Side-chain changes in a nanobody against a Devosia glycosyl transferase

The target, a glycosyl transferase from Devosia or possibly one domain of it, has this sequence: MPLPIFYINLASRPDRRDHVERQLDALGLAGTRIEAVTAADCAGIPGSPLNPGELACSRSHQKIWQLMIEQDIAAALILEDDVLLSEQLPAVLDDPNLLAGVDAIQMETRQTSAMVGRLVPSTAVGIGRGRLMSSSMGAAAYVMTKAFAKRLVVHPRADMLSPDMLLFGRPGSLFYQASIFQSVPALAIQLDQTSDGRRGPGRSDLDEHRALFASPETSRREPRWRRASRHWAHHLRLIATFAASGELWGARQYRLPLADDLQRLL

The starting nanobody, numbered sequentially along its chain, is: QVQLVESGGGLVQPGGSLRLSCAASRSDLRFNIMGWYRQAPGKERESVASHLGDGTTGYADSVKGRFTISRDNAKNTVYLQMNSLKPEDTAVYYCTTFTLRSGKTSWGQGTQVTVSS

A model of the two together, with the target as the first chain:
């Protein structure tokens, strides 16, 4: 059966829906629209450091995770509506080994560096994936299994971290505890990362909120000694987690590349 | 709308135990996530434990091994067994559920737990 595809879209943004549906149609793919949780839906909810827009984003992803559980959907591709997708994506999704040993696959990059384990090639030419071993921020495109979704919907920090920090960042620390992979090259990028998307019509207040919080650092810097101690703890944990399994063999620091067609849009 | 009613809070000595209960007003919540948050004086509300109807659970690191969440789907009731209680467990404990169809979280009124040395 083809991998189900869900995309998150606000009802007030039919332009974003048209954008993502045109891409999926051009790729020969079909997606199911998931109505986004709004910031208004999250106003007045206590107990989260996330602002209402960030919490709405988190709740929108949780909505899909819970849907996968309720409908017994073994795995899915999850998209936000402001993503630009590579034409190589369908071939990667057709790889019969796509889900082998996988809890999640990060398909996006924000063009930052990440430590990635030895690449396992896809049946799609020039595409591979490796275990994610450091932060690779962004949650605009990823594959996830139902088994992993079950762990996430009961996770104590599901409402405390943005989806990308929870799934693919050090604050969530899930790449130590689960089989989380990074696509190399990445097959997706958000519109605000391209020259056309930065000037594109129809940017929303939610997109502006997301851009304000897309930095790999918070707006306030910690003392250097505290950052250094987390850096050492990260390295020790990385060794403890991956050395015994041999997964550090062939691991490399990558400046995460984009698929060639997406790279040309920068 | 889902109404949630907590019970079982109280005063307990360090090392003691309490069992919290939370009854939901509707019977069609079997696939919803039910759980517990707590808020200590002067602190932000934090997640304590969550239960998906199929038996999957999640716990905050601070309570793992000491607290156990369970659920009776027939009664739409979730329980929090709190053992080896410490003074830092003193808080108001809130029952919650997340409803997929509405996208909203329902909260109970809270029950006070006080661990007094």
């Amino acid at each position: 059966m083809p991998l189900p595809i869900f995309y998150i879209n606000l009802a007030s943004r039919p332009d974003r829906r048209d954008h993502v549906e045109r891409q999926l149609d051009a790729l020969g793919l079909a997606g199911t629209r998931i109505e986004a949780v709004t910031a208004a839906d999250c106003a007045g909810i206590p107990g989260s450091p996330l602002n209402p827009g960030e919490l709405a984003c988190s709740r929108s992803h949780q909505k899909i995770w819970q849907l996968m559980i309720e409908q017994d959907i073994a795995a899915a591709l999850i998209l936000e509506d402001d993503v630009l997708l590579s034409e190589q994506l369908p071939a990667v999704l057709d790889d019969p080994n796509l889900l082998a040993g996988v809890d999640a696959i990060q398909m996006e990059t924000r063009q930052t560096s990440a430590m990635v384990g030895r690449l396992v090639p896809s049946t799609a030419v020039g595409i591979g994936r490796g275990r994610l071993m450091s932060s690779s921020m962004g949650a605009a495109a990823y594959v996830m299994t139902k088994a992993f979704a079950k762990r996430l919907v009961v996770h104590p920090r599901a409402d405390m971290l943005s989806p990308d920090m929870l799934l693919f960042g050090r604050p969530g620390s899930l790449f130590y505890q689960a089989s989380i992979f990074q696509s190399v090259p990445a097959l997706a990028i958000q519109l605000d990362q391209t020259s056309d998307g930065r000037r594109g019509p129809g940017r929303s207040d939610l997109d502006e909120h997301r851009a304000l919080f897309a930095s790999p650092e918070t707006s306030r810097r910690e003392p250097r000694w505290r950052r250094a101690s987390r850096h050492w703890a990260h390295h020790l944990r990385l060794i403890a987690t991956f050395a015994a399994s041999g997964e550090l063999w062939g691991a490399r620091q990558y400046r995460l590349p984009l698929a060639d067609d997406l790279q040309r849009l920068l | 709308q889902v109404q949630l009613v907590e019970s079982g809070g109280g005063l307990v000595q360090p090392g003691g135990s309490l069992r919290l209960s939370c009854a939901a007003s509707r019977s069609d919540l079997r696939f919803n996530i039910m759980g517990w948050y707590r808020q200590a004086p002067g602190k932000e509300r934090e997640s304590v434990a969550s239960h998906l109807g199929d038996g999957t659970t999640g716990y905050a690191d601070s309570v793992k091994g000491r607290f156990t969440i369970s659920r009776d789907n027939a009664k739409n009731t979730v329980y929090l067994q709190m053992n080896s209680l410490k003074p830092e467990d003193t808080a108001v404990y809130y029952c919650t559920t997340f409803t997929l169809r509405s996208g909203k979280t329902s909260w109970g009124q809270g029950t006070q737990v006080t661990v007094s040395s």

All structures and binding effects here are computed, and experiments would be needed to confirm them.

What happens when the nanobody takes T56S, L100I and T105D together? In the starting design, the initial baseline, T56 in CDR2 rests on the target's K150. In CDR3, L100 lies against the target's K63, Q66 and E70, and T105 hydrogen-bonds to its R59. Computed binding goes down, and the variant is dropped. It has no reliable modelled position on the target, and the loss cannot be assigned to any one substitution.

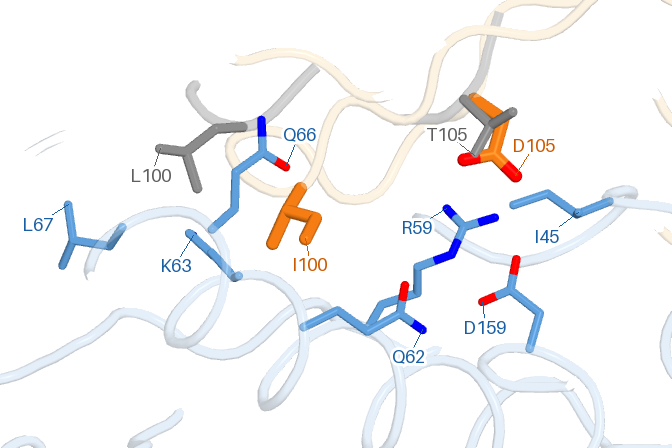
L100I and T105D laid onto the earlier pose near target R59, K63 and Q66, with old side chains gray, new ones orange and target residues blue. In every panel, a dashed line is a polar contact in that particular model; a bond that most other predictions lack is treated as absent in the text.

How does S50E fare, where a small CDR2 serine touches the target's V154? The variant ranks lower, so S50 stays. Its placement is uncertain, but a longer, charged side chain plausibly fits poorly against a nonpolar valine.

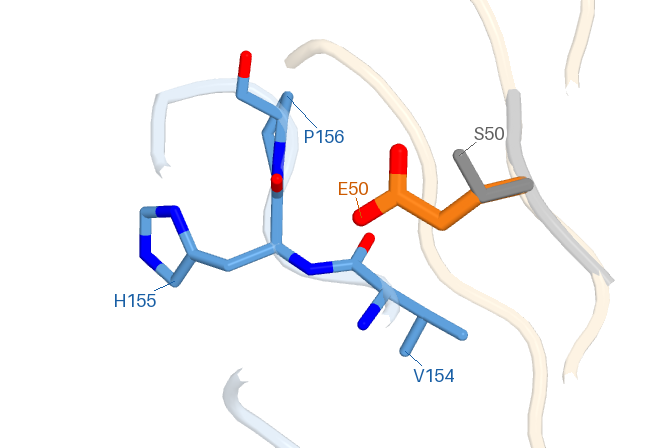
S50E laid onto the earlier pose beside target V154, H155 and P156.

What is the effect of D54E, which lengthens the CDR2 aspartate that forms a salt bridge with the target's K150? The result is a predicted loss, and D54 is retained. No dependable complex emerges. Since the charge is unchanged, the extra reach or flexibility of glutamate may be responsible.

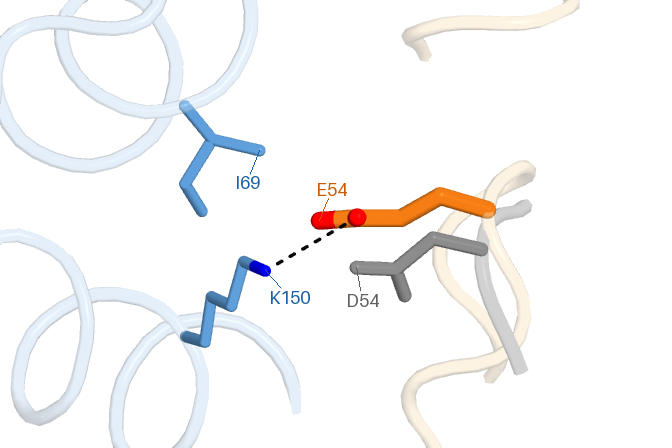
D54E with target I69 and K150.

What does L100Y do to the CDR3 leucine lying against the target's K63, Q66 and E70? It is predicted to be advantageous, and this variant becomes the baseline. Y100 keeps those contacts, reaches L67, and hydrogen-bonds to E70, with a backbone hydrogen bond to Q66 as well. The nanobody's R101 gains a salt bridge with E70, while its T56 loosens from K150. Tyrosine probably suits this helical surface because it offers both a broad ring for packing and a polar tip.

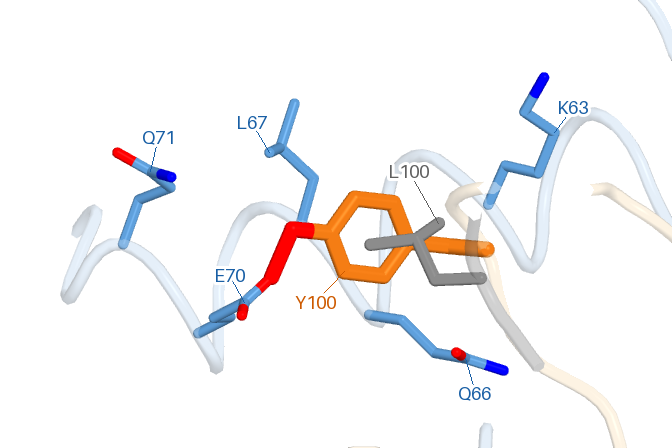
L100Y with target K63, Q66, L67, E70 and Q71.

In CDR1, F31 leans on the target's E70, so what follows from F31K? Computed binding is essentially unchanged, and the baseline keeps F31. The lysine also touches E70 but forms no salt bridge in this model. Opposite charges do not necessarily pair just because they are close.

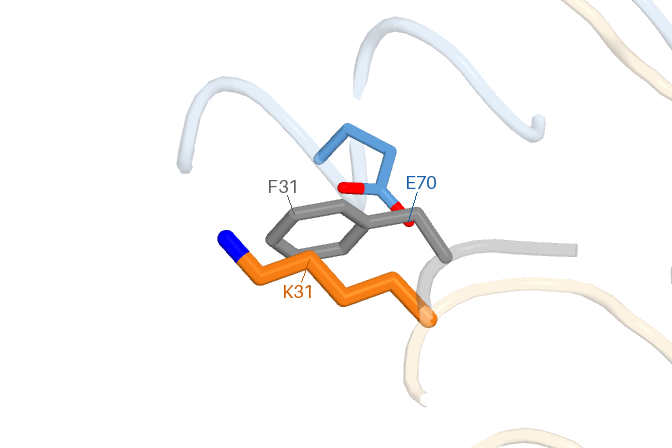
F31K beside target E70.

How does the design respond to T56I, at a CDR2 threonine that now only grazes the target's K150 and V154? There is a large predicted loss, and the variant is set aside. It cannot be placed reliably. Isoleucine replaces a hydroxyl with more hydrocarbon, but the contacts do not explain why that costs so much here.

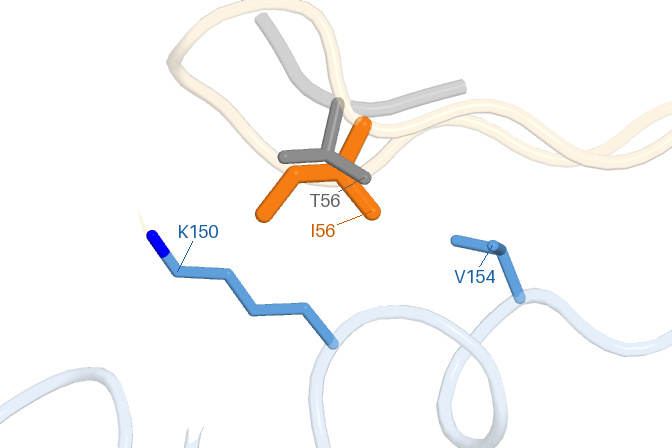
T56I with target K150 and V154.

What comes of combining I33E, G58F and G103F? I33 in CDR1 sits against the target's Q66 and V153, G58 in CDR2 skims its V154, and G103 in CDR3 lightly meets its V37 and D41. The variant ranks far lower and is discarded. With no trustworthy pose, the cause is open: a charge beside V153 could be costly, as could a bulky ring replacing either glycine.

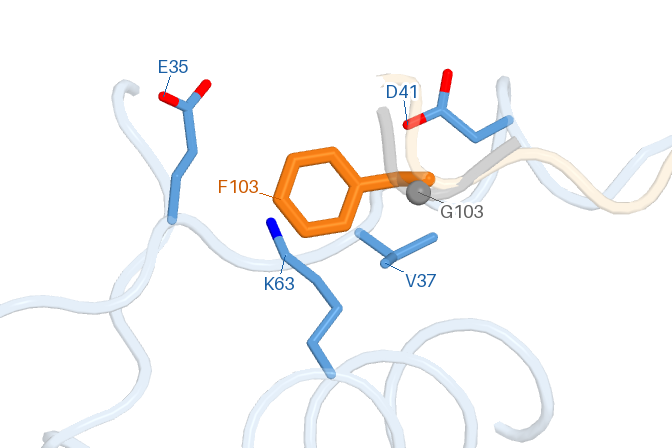
G103F laid onto the earlier pose near target E35, V37, D41 and K63.

What about G58L alone, at the glycine that skims the target's V154? Computed binding drops sharply, so G58 remains. The model finds no convincing arrangement for the complex. This position may have little room for a large side chain, or may need glycine's backbone freedom, and either would also fit the result for the variant containing F58.

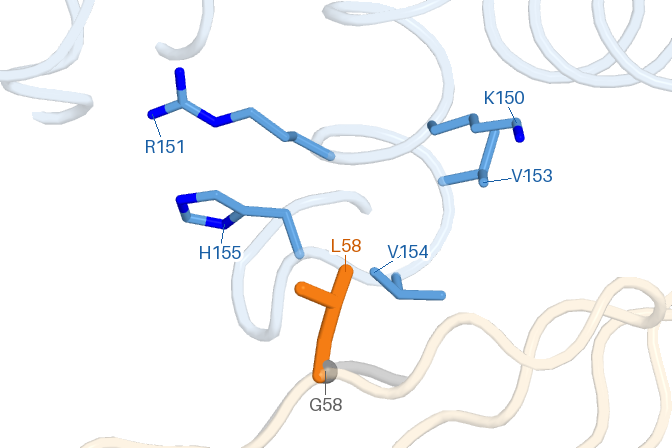
G58L laid onto the earlier pose near target R151, V153, V154 and H155.

Does it matter if I33L swaps the isoleucine against the target's Q66 and V153 for its isomer? It brings a large predicted gain and is carried into the baseline. L33 makes only light contact, spread over Q62, Q66, V153 and V154, while the nanobody's framework W107 now rests on the target's G44. Moving the branch point away from the backbone may let the whole nanobody seat more comfortably, though these faint contacts hardly account for the size of the effect.

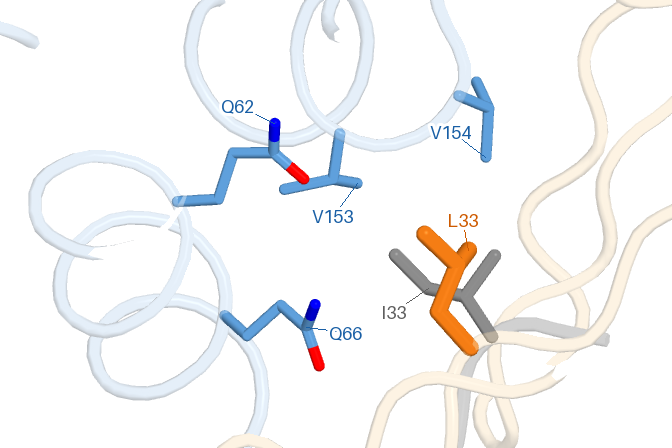
I33L with target Q62, Q66, V153 and V154.

What does L33F make of that light contact with the target's Q62, Q66, V153 and V154? It is predicted to be severely damaging, and L33 is kept. The variant's position on the target is unresolved. A rigid aromatic ring is probably too bulky for a space that accepts leucine and, less well, isoleucine.

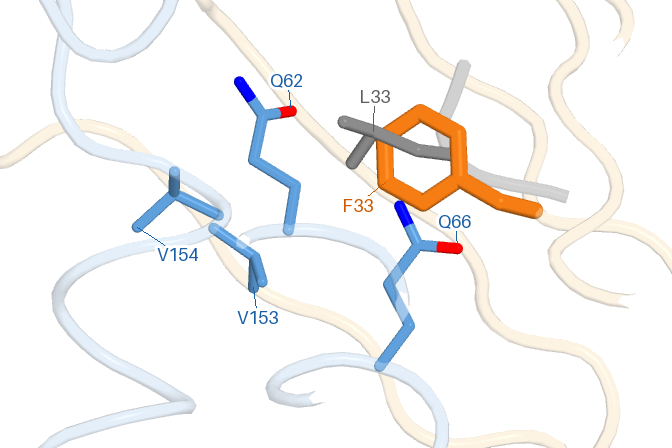
L33F with target Q62, Q66, V153 and V154.

Where does a variant with L29I, F31K and T56I rank? L29 in CDR1 has no consistent contact with the target, F31 leans on its E70, and T56 sits against its K150 and V154 in the current baseline. Computed binding goes up, and all three substitutions enter the baseline. I29 still makes no lasting contact, K31 forms a salt bridge with E70, and I56 lies against K150 and V154. The nanobody's D54 loses its salt bridge with K150.

The new charge pair and the nonpolar packing at position 56 could both help, but no substitution can be credited separately. Before L33 was present, F31K alone was neutral and T56I alone gave a large predicted loss, so their effects appear to depend on the surrounding residues.

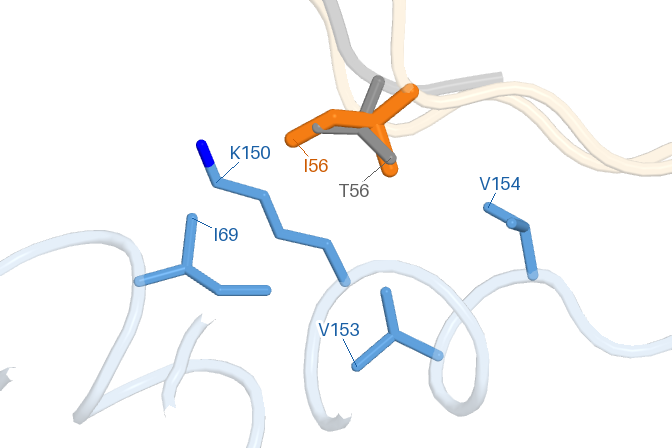
T56I with target I69, K150, V153 and V154.

What is the combined effect of K31N, Y59E and F98I? K31 pairs with the target's E70, Y59 in CDR2 brushes its P156, and F98 in CDR3 lies against its R59 and K63. The predicted loss is large, and the baseline stands. No reliable structure is available to separate the causes. Asparagine cannot form the salt bridge, and the other two substitutions each remove an aromatic ring from the interface.

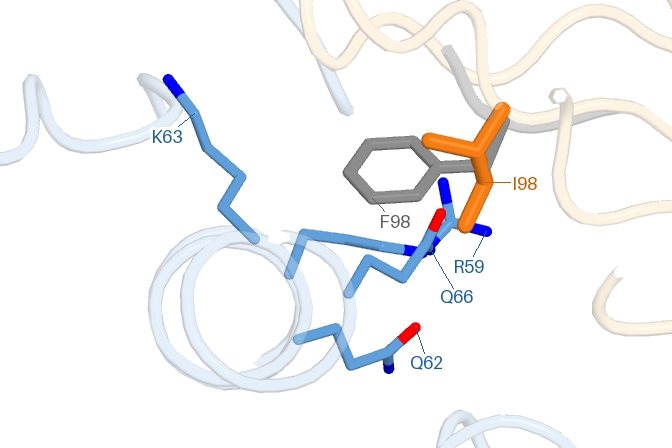
F98I laid onto the earlier pose near target R59, Q62, K63 and Q66.

What happens when L52G removes the CDR2 side chain resting on the target's Q66 and I69? The variant ranks much lower and is not kept. G52 only grazes V154, and the nanobody's Y100 loses its hydrogen bond to E70. Leucine seems to supply well-fitted nonpolar packing that also steadies contacts elsewhere.

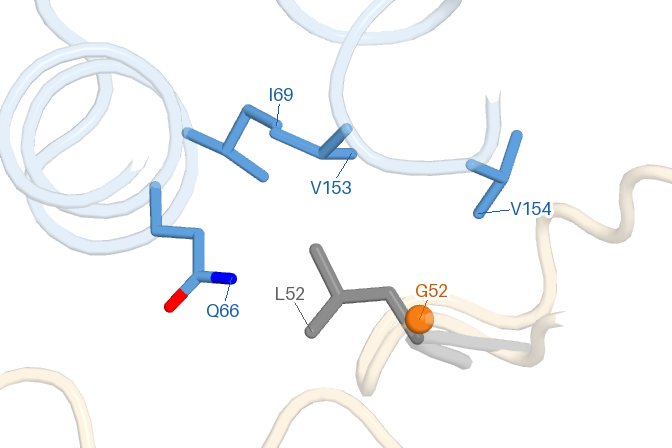
L52G with target Q66, I69, V153 and V154.

How does L52W perform, with a larger side chain in place of the leucine on the target's Q66 and I69? Computed binding falls steeply, leaving L52 in place. The model cannot settle on a pose, perhaps because tryptophan overfills the space. Together with the glycine result, this suggests a site for a medium-sized side chain.

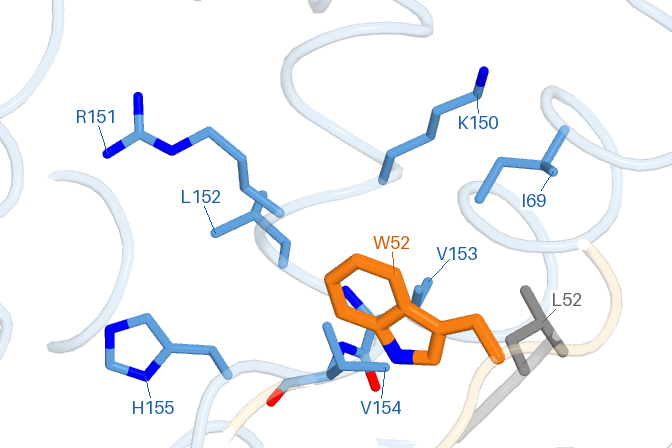
L52W laid onto the earlier pose near target I69, K150, V153 and V154.

What does F98E do where the CDR3 phenylalanine meets the target's positively charged R59 and K63? It is predicted to be highly damaging, so F98 is retained. The variant has no dependable placement. Arginine and lysine have long hydrocarbon stems, and a ring lying across them probably offers packing that a complementary charge cannot replace.

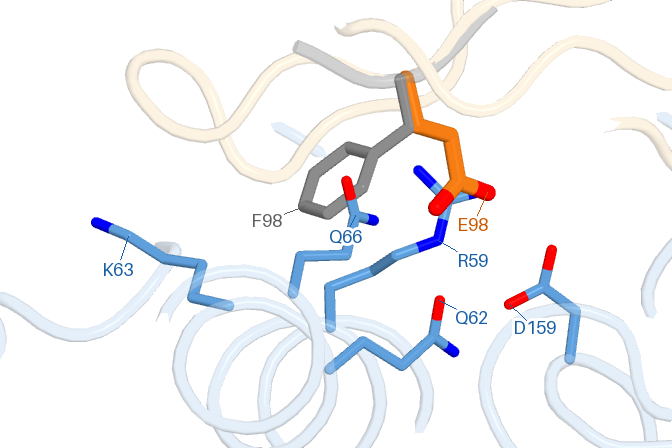
F98E laid onto the earlier pose near target R59, Q62, K63 and Q66.

The best design overall carries L29I, F31K, I33L, T56I and L100Y, and it ranks far higher than the start, with a confidently predicted interface. Its sequence is: QVQLVESGGGLVQPGGSLRLSCAASRSDIRKNLMGWYRQAPGKERESVASHLGDGITGYADSVKGRFTISRDNAKNTVYLQMNSLKPEDTAVYYCTTFTYRSGKTSWGQGTQVTVSS

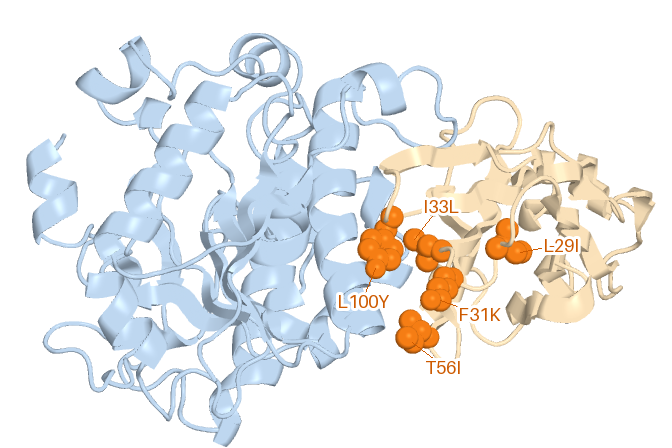
The final complex, with the target pale blue, the nanobody pale orange and side chains that differ from the start as orange spheres.

Along the target's helix from R59 to E70, the predictions favor an aromatic F98 against R59 and K63, a medium-sized nonpolar L52 against Q66 and I69, and a Y100 that both packs and hydrogen-bonds. The target's E70 is met by that tyrosine and by the positive charges of K31 and R101. Toward the target's K150 to V154, the predictions favor leucine at nanobody position 33 and small residues at 50 and 58, with I56 supported only alongside L33, I29 and K31.

Other nanobody residues complete the modelled interface, although none was varied alone. Y37 hydrogen-bonds to D159, T105 hydrogen-bonds to R59, K104 pairs with D41, S47 touches P156, and R45 and W107 cover the target loop from G44 to G47.

The predictions argue against glutamate at nanobody positions 50, 54 and 98, large rings at 33 and 52, bulk at 58, and removing the side chain at 52. They favor side chains that match the available space, and a nearby opposite charge alone is a poor guide.